The starting design was a 66-residue helical minibinder, modelled with its first and third helices lying against a largely helical face of the target, a bacterial protein with a transcriptional repressor PaaX-like central Cas2-like domain. Structures and outcomes alike were computed, and nothing here was measured in an assay.

Target sequence: MKVRKGSLGYWVLLSLEGMVEGLEAFSYSGQMRSMLNLPSNAKQSSLAQAIRRLRRNGLIEQEMDEQGKTILKLSELGKDFLGRKEAWDGRYRIIIWDIPEKKRRIRDLFRRRLRDWGFKSWQRSVWVSKQNVTDKLRKLIKDLDIESWVAVIESDDSSLSYINFHDRGK

Starting design: SFKANAVEYLRGRERSYARRAEETGEERHRRIAEAARRYAESVERLDDSEDPFPLVEAFNAFARSQ

Predicted starting complex, target first:
């Protein structure tokens, strides 16, 4: 599949990813550029040509709604091309803990459960996951009687987006 | 540059959703506009050698969840 990262076609895919119902196709490209919020200097082939190529490659599809309006949206292949395996809500779950050494058996059990639930370590006592498991996690903390030593934080802060997690950084 | 393009996209999303929030009164549009602003500011802080696309992708995921 030949859609270069950063090309106009790549930006069309990214923009449509954020539009669950898709985009009504218009006859003139200026309005579609505006509605898609495409960068003005993302190169250089025309929007019509980019859309035609994306459709030919099966990355976007064109459908008609009940009123006969043409709707553009990502196909399943387009979603796969962007690397989307699971729906993510855009929030991180961050665990910070300082469980005392005298409770090391509980600490080791807790760490094992965090790994089983898909958390990745950023630091020894700071673990992060994209999965929405806060309720399940708080129940575990209560069951282990470690509430005094563990903080659970949900955040959409953009600084979290470029943290490098070993097993997640593929 | 990829950085400049990412900022332009996110700022465009900020403006579009701010306008929708004003027109509809829906809180979700305001939250998306504010997120677009925060992600744009984060992209602006990147070195030119850093990849801005993870931040664009995170914004898109947040917007879809609203």
């Amino acid at each position: 599949m030949k859609v270069r990262k950063g090309s106009l076609g790549y930006w069309v895919l990214l923009s449509l990813e954020g539009m669950v119902e898709g985009l009504e196709a218009f006859s003139y490209s200026g309005q579609m550029r505006s509605m898609l919020n495409l960068p003005s200097n993302a190169k250089q082939s025309s929007l019509a040509q980019a859309i035609r190529r994306l459709r030919r490659n099966g990355l976007i599809e064109q459908e008609m709604d009940e009123q006969g309006k043409t709707i553009l949206k990502l196909s399943e292949l387009g979603k796969d091309f962007l690397g989307r395996k699971e729906a993510w809500d855009g929030r991180y779950r961050i665990i910070i803990w300082d469980i005392p050494e005298k409770k090391r058996r509980i600490r080791d059990l807790f760490r094992r459960r965090l790994r089983d639930w898909g958390f990745k370590s950023w630091q020894r006592s700071v673990w992060v996951s994209k999965q929405n498991v806060t309720d399940k996690l708080r129940k575990l903390i209560k069951d282990l009687d470690i509430e005094s030593w563990v903080a659970v934080i949900e955040s959409d802060d953009s600084s979290l987006s470029y943290i490098n997690f070993h097993d997640r950084g593929k | 540059s990829f950085k400049a393009n990412a900022v332009e996209y996110l700022r465009g999303r900020e403006r579009s959703y701010a306008r929708r929030a004003e027109e509809t009164g829906e809180e979700r549009h305001r939250r998306i506009a504010e997120a677009a602003r925060r992600y744009a500011e984060s992209v602006e802080r990147l070195d030119d050698s850093e990849d801005p696309f993870p931040l664009v992708e995170a914004f898109n995921a947040f917007a879809r969840s609203q």

The binder's first helix ran past the target's Trp11 and Ser15 and along the stretch from Leu36 to Asn41. Its third helix covered the target's Tyr10, Trp11 and Leu14 and reached Glu17 and Arg84, while the binder's Asp51, in a loop, paired with the target's Lys5. Each variant carried one mutation and was compared with the incumbent, the best design up to that point.

Given alanine in place of Glu34, the variant was expected to bind about as well as the incumbent. Neither side chain at this position in the binder's second helix kept up any contact with the target, so the lost charge probably mattered little. The starting design stayed.

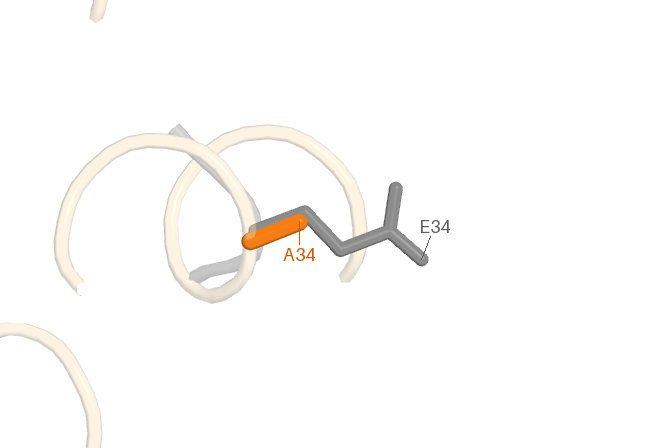
Alanine in place of Glu34, with no target residue near enough to draw; close-ups show the old side chain in gray, the new in orange and target residues in blue. In every panel, a dashed line is a polar contact in that particular model; the discussion ignores those that don't recur across predictions.

With arginine in place of Asn5, predicted binding deteriorated sharply. This first-helix asparagine had nestled against the target's Trp11 and Pro39 while hydrogen bonding to its Asn41. The variant could not be placed reliably on the target, which suggested that a long, charged side chain did not suit a site fitted by a short amide.

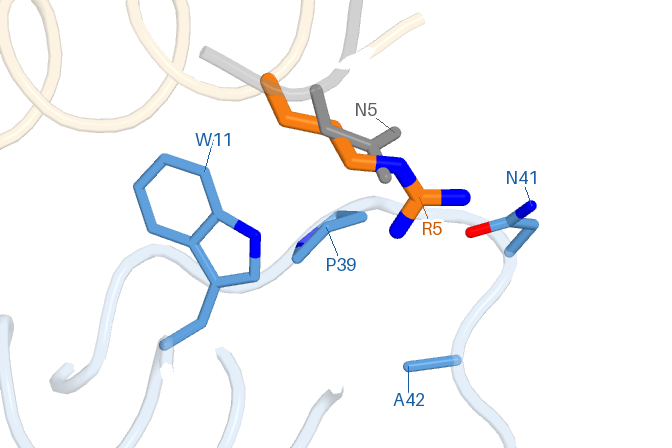
Arginine in place of Asn5, beside the target's Trp11, Pro39 and Asn41.

For histidine in place of Tyr17, the predicted outlook for binding was negative. The tyrosine, on the first helix, had only grazed the target's Gly18, and histidine made no lasting contact. Nearby, the binder's Arg13 lost its hydrogen bonds to the target's Ser15 and Asn37 and gained one to the backbone of Gly18. The tyrosine may therefore have helped indirectly, by positioning that arginine.

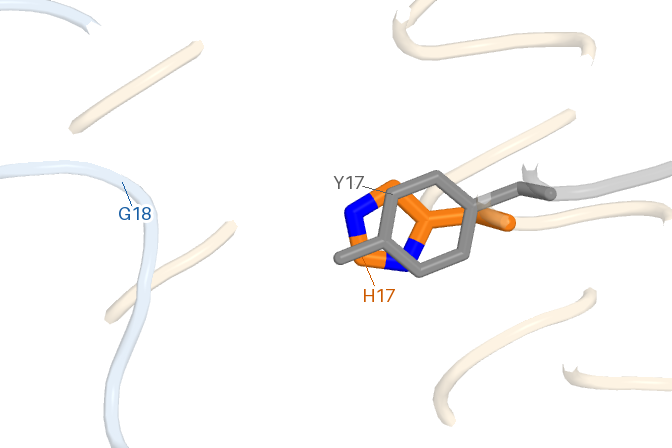
Histidine in place of Tyr17, near the target's Gly18.

The computed call for leucine in place of Tyr9 was no real change in binding. Leucine preserved the first helix's packing against the target's Trp11 and Ser15, though not Asn37. The binder's Ala6 took up contact with Trp11 as its Val56 let go, and its Ser16 lost a hydrogen bond to Asn37. A smaller hydrophobic group apparently sufficed, but with no gain the tyrosine was retained.

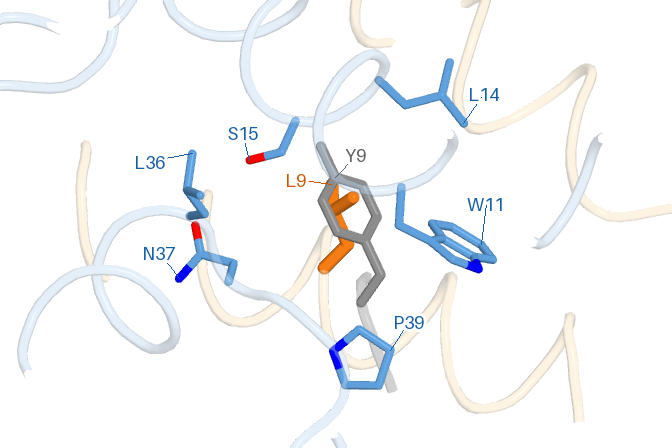
Leucine in place of Tyr9, with the target's Trp11, Ser15 and Asn37.

Given glutamate in place of Arg13, the variant was expected to fall far short of the incumbent. From the first helix, arginine had hydrogen bonded to the backbone of the target's Ser15 and Leu36 and to the side chains of Ser15 and Asn37. No dependable binding position emerged for the variant. Backbone carbonyls need hydrogen-bond donors, which arginine supplies and a carboxylate cannot, a likely reason for the drop.

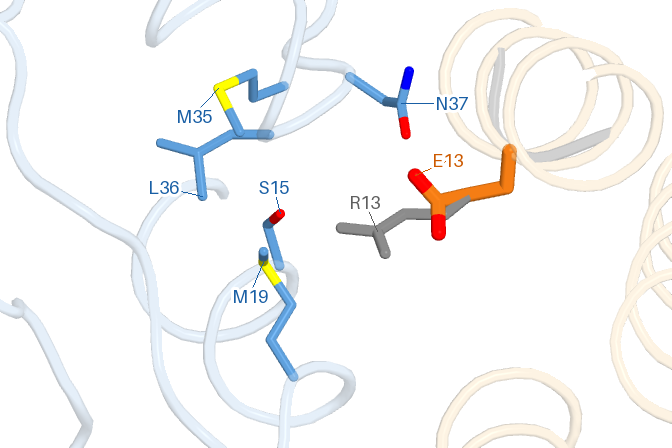
Glutamate in place of Arg13, laid onto the earlier design's pose, near the target's Ser15, Leu36 and Asn37.

With serine in place of Leu55, modelled binding fell steeply, and the variant's position on the target became uncertain. This third-helix leucine had made no consistent target contact, so the contacts did not explain the result. One possibility is that it supported the binder's own fold, which a small polar residue would do poorly.

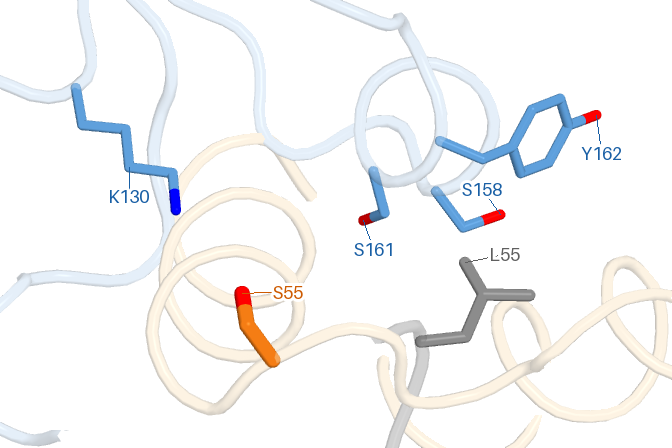
Serine in place of Leu55, overlaid on the earlier pose, with the target's Lys130, Ser158, Ser161 and Tyr162.

For alanine in place of Arg64, the binding outlook was predicted to be worse. Near the end of the third helix, arginine had lain against the target's Glu17 and Gly18 and formed a salt bridge with Glu17. Alanine had neither the reach nor the charge, and a new hydrogen bond from the binder's Glu57 to the target's Tyr10 evidently did not compensate.

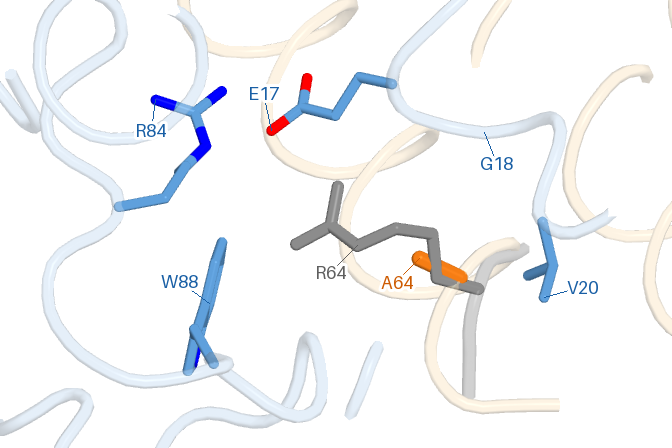
Alanine in place of Arg64, near the target's Glu17, Gly18 and Val20.

The prediction for alanine in place of Phe53 was a large loss of binding. Early in the third helix, the phenyl ring had sat among the target's Lys5, Gly6, Tyr10, Trp11 and Leu14. A methyl group would leave most of that greasy patch uncovered, which may be why the variant found no convincing way to dock.

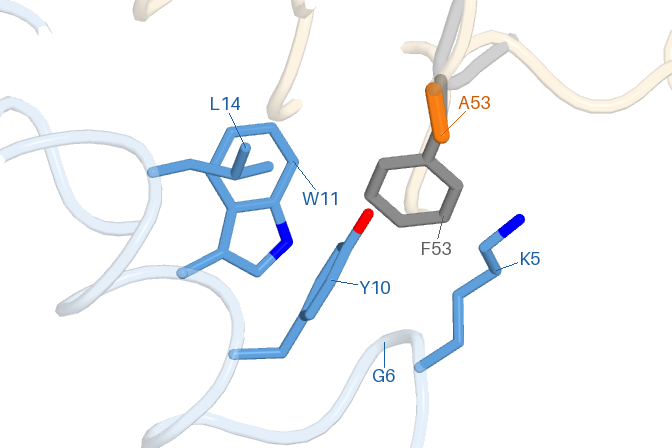
Alanine in place of Phe53, among the target's Lys5, Gly6, Tyr10, Trp11 and Leu14.

Given threonine in place of Glu8, the variant was expected to bind less well than the incumbent. This first-helix glutamate had rested on the target's Pro39 and Ser40, hydrogen bonding to both the backbone and the side chain of Ser40. The variant's placement was unreliable. Threonine is polar, but was probably too short to reproduce those bonds.

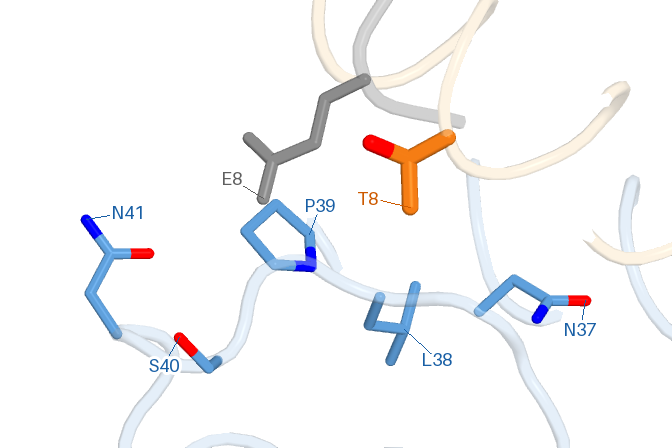
Threonine in place of Glu8, beside the target's Pro39, Ser40 and Asn41.

With valine in place of Glu8, predicted binding again declined. Valine merely brushed the target's Asn37 and Leu38 and offered nothing to Ser40. The binder's Asn5 also lost its bond to the target's Asn41, and its Tyr9 and Ser16 lost touch with Asn37, suggesting that the glutamate helped seat the surrounding helix.

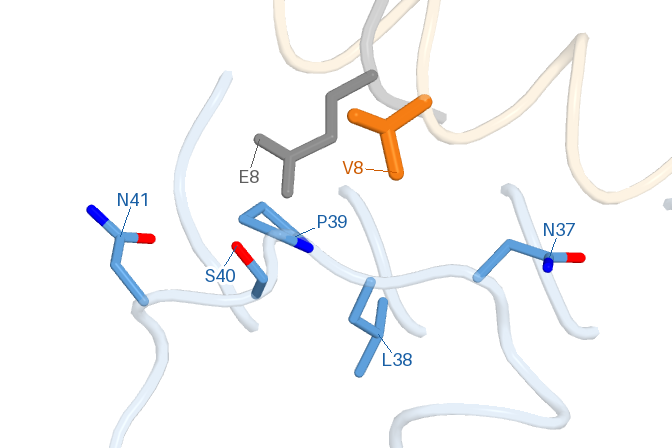
Valine in place of Glu8, with the target's Asn37, Leu38 and Ser40.

For aspartate in place of Glu26, the computed binding outlook was neutral. The mutation shortened a side chain in a binder loop while preserving its charge, and neither residue engaged the target steadily. The incumbent was unchanged.

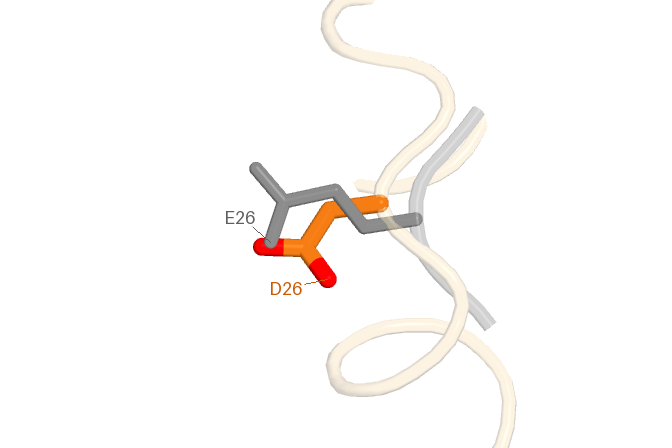
Aspartate in place of Glu26, with no target residue close enough to show.

The modelled verdict on glutamine in place of Gly12 was a large loss of binding. Glycine had let the first helix approach closely enough for its backbone to hydrogen bond with the target's Asn37. The variant had no trustworthy bound arrangement, plausibly because the added side chain crowded that close approach.

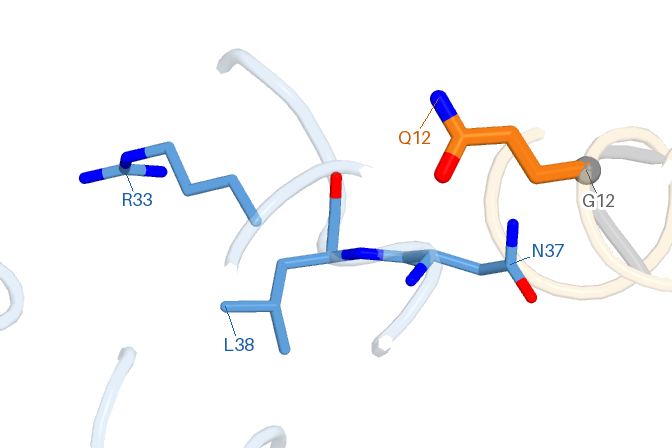
Glutamine in place of Gly12, superimposed on the earlier pose, near the target's Arg33, Asn37 and Leu38.

Given tyrosine in place of Glu8, the variant was expected to trail the incumbent in binding. It could not be positioned with confidence, although tyrosine had the length that threonine and valine lacked. Together, the three variants suggested that the target's Ser40 preferred a flexible carboxylate able to accept hydrogen bonds from both its backbone and its hydroxyl.

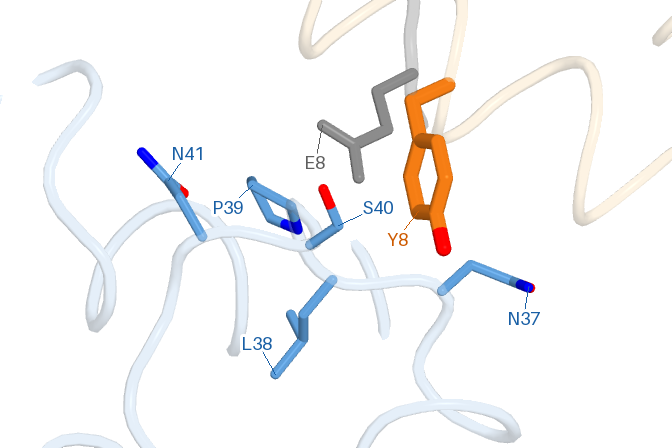
Tyrosine in place of Glu8, beside the target's Leu38, Pro39 and Ser40.

With glutamine in place of Glu57, predicted binding improved greatly. The third-helix glutamate had formed a salt bridge with the target's Arg84. Glutamine instead packed against the target's Leu14 and hydrogen bonded to Glu17 and the backbone of Leu82. An amide can donate to those acceptors, whereas a carboxylate would be repelled by Glu17, which probably made the salt bridge worth giving up. Elsewhere, the binder's Tyr39 gained a bond to the backbone of the target's Gly90, and its Ser16 lost the one to Asn37. This variant became the incumbent.

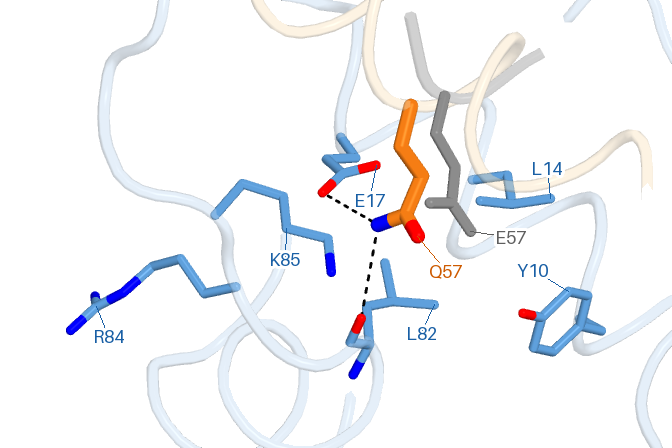
Glutamine in place of Glu57, with the target's Leu14, Glu17, Leu82 and Arg84.

For tyrosine in place of Arg13, the predicted binding outlook against the new incumbent was strongly negative. Tyrosine still lay against the target's Asn37 and bonded to the Ser15 side chain, but the hydrogen bonds to Asn37 and the Ser15 backbone were gone. The binder's Arg64 gained contact with the target's Gly18. A single hydroxyl seemed a poor substitute for arginine's spread of donors.

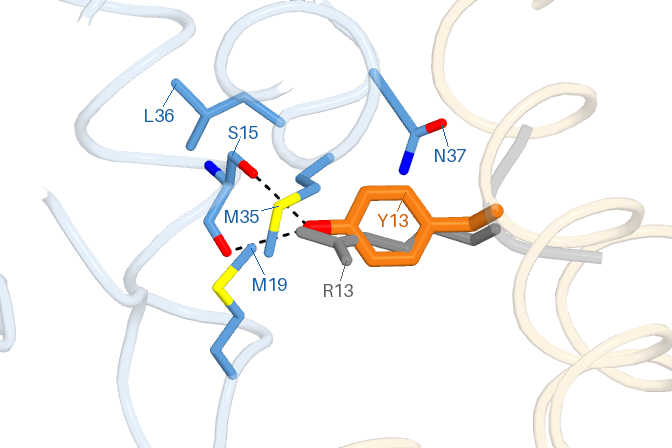
Tyrosine in place of Arg13, near the target's Ser15, Met35 and Asn37.

The computed call for glutamine in place of Ser16 was a gain in binding. In the incumbent, this first-helix serine had scarcely reached the target's Asn37. The longer glutamine hydrogen bonded to both Asn37 and the backbone of Met35. That apparently outweighed the loss of two bonds, from the binder's Arg13 to Asn37 and from its Tyr39 to the target's Gly90. The new incumbent carried both Gln16 and Gln57.

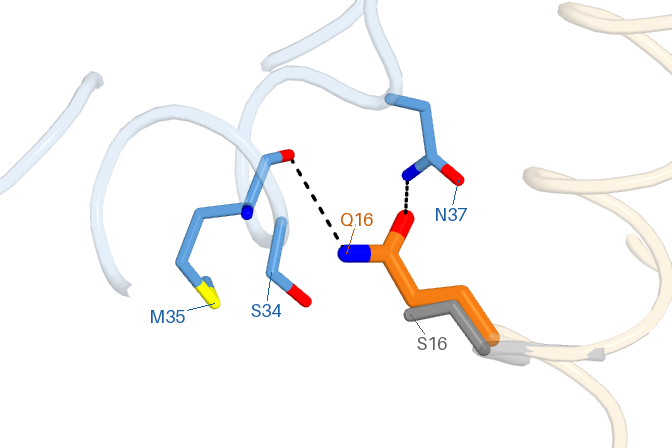
Glutamine in place of Ser16, beside the target's Ser34, Met35 and Asn37.

Given methionine in place of Asn60, the variant was expected to bind far less well than the incumbent. From the third helix, asparagine had hydrogen bonded to the target's Glu17 and the backbone of Leu14, while packing against Glu17 and Gly18. The variant settled into no reliable pose, probably because methionine is longer and lacks the amide those acceptors needed.

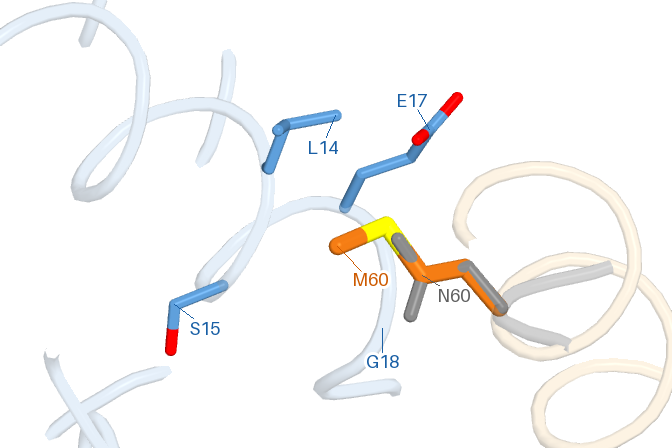
Methionine in place of Asn60, laid onto the earlier pose, with the target's Leu14, Glu17 and Gly18.

With leucine in place of Gln57, modelled binding dropped markedly. Leucine kept the packing against the target's Leu14 but made neither hydrogen bond, to Glu17 or to the Leu82 backbone. This implied that glutamine's advantage involved its polar bonds, beyond simply removing a negative charge.

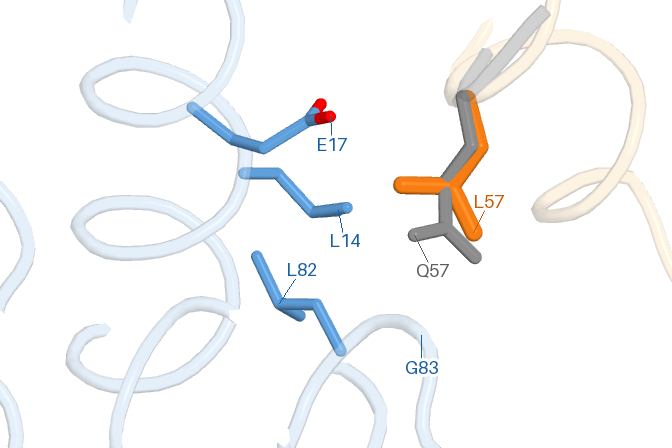
Leucine in place of Gln57, near the target's Leu14, Glu17 and Leu82.

For aspartate in place of Arg13, the predicted outlook for binding was unfavorable. Aspartate hydrogen bonded to the target's Asn37 but lost arginine's bonds to Ser15 and the Met35 backbone, and the binder's Gln16 lost both of its own. All three replacements thus pointed to a need for a long side chain with several donors, though the contacts did not explain why this decline was smaller than the other two.

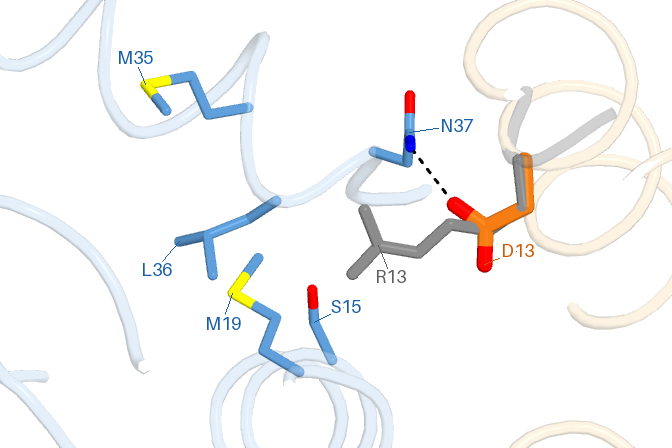
Aspartate in place of Arg13, with the target's Ser15, Met35 and Asn37.

The best design overall carried glutamine in place of Glu57 and glutamine in place of Ser16. It had a confidently modelled interface and was predicted to bind far better than the starting design.

Final design: SFKANAVEYLRGRERQYARRAEETGEERHRRIAEAARRYAESVERLDDSEDPFPLVQAFNAFARSQ

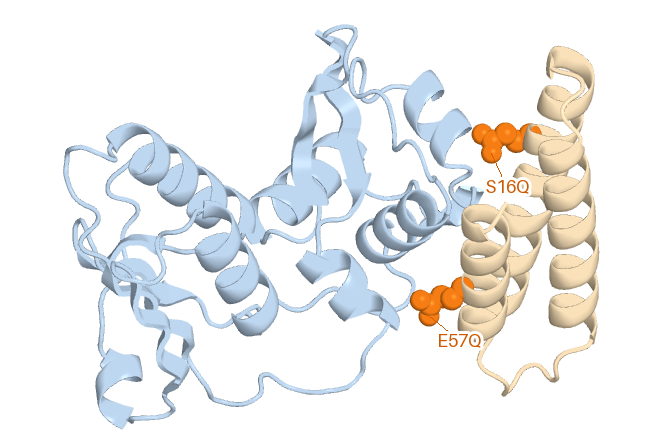
The final complex, with the target in pale blue, the binder in pale orange and the side chains of Gln16 and Gln57 as orange spheres.

The predictions favored a hydrophobic center flanked by well-placed hydrogen bonds. At the center, the binder's Phe53 covered the target's Tyr10, Trp11 and Leu14, while position 9 accepted either tyrosine or leucine against Trp11. Along the first helix, they favored a compact amide at binder position 5 for the target's Asn41, glutamate at 8 for Ser40, glycine at 12 beside Asn37, and arginine at 13 and glutamine at 16 for the region of Ser15, Met35 and Asn37. Along the third, the target's Glu17 and nearby backbone were best served by donors: Gln57, Asn60 and Arg64.

The changes to avoid, by these predictions, were shrinking the binder's Phe53 or Arg64, adding bulk at 5 or 12, replacing Glu8, putting acids at 13 or 57, and trading the amides at 57 and 60 for hydrophobic groups. The binder's Tyr17 and Leu55 were also worth keeping despite making little or no contact, whereas positions 26 and 34 tolerated the mutations tried.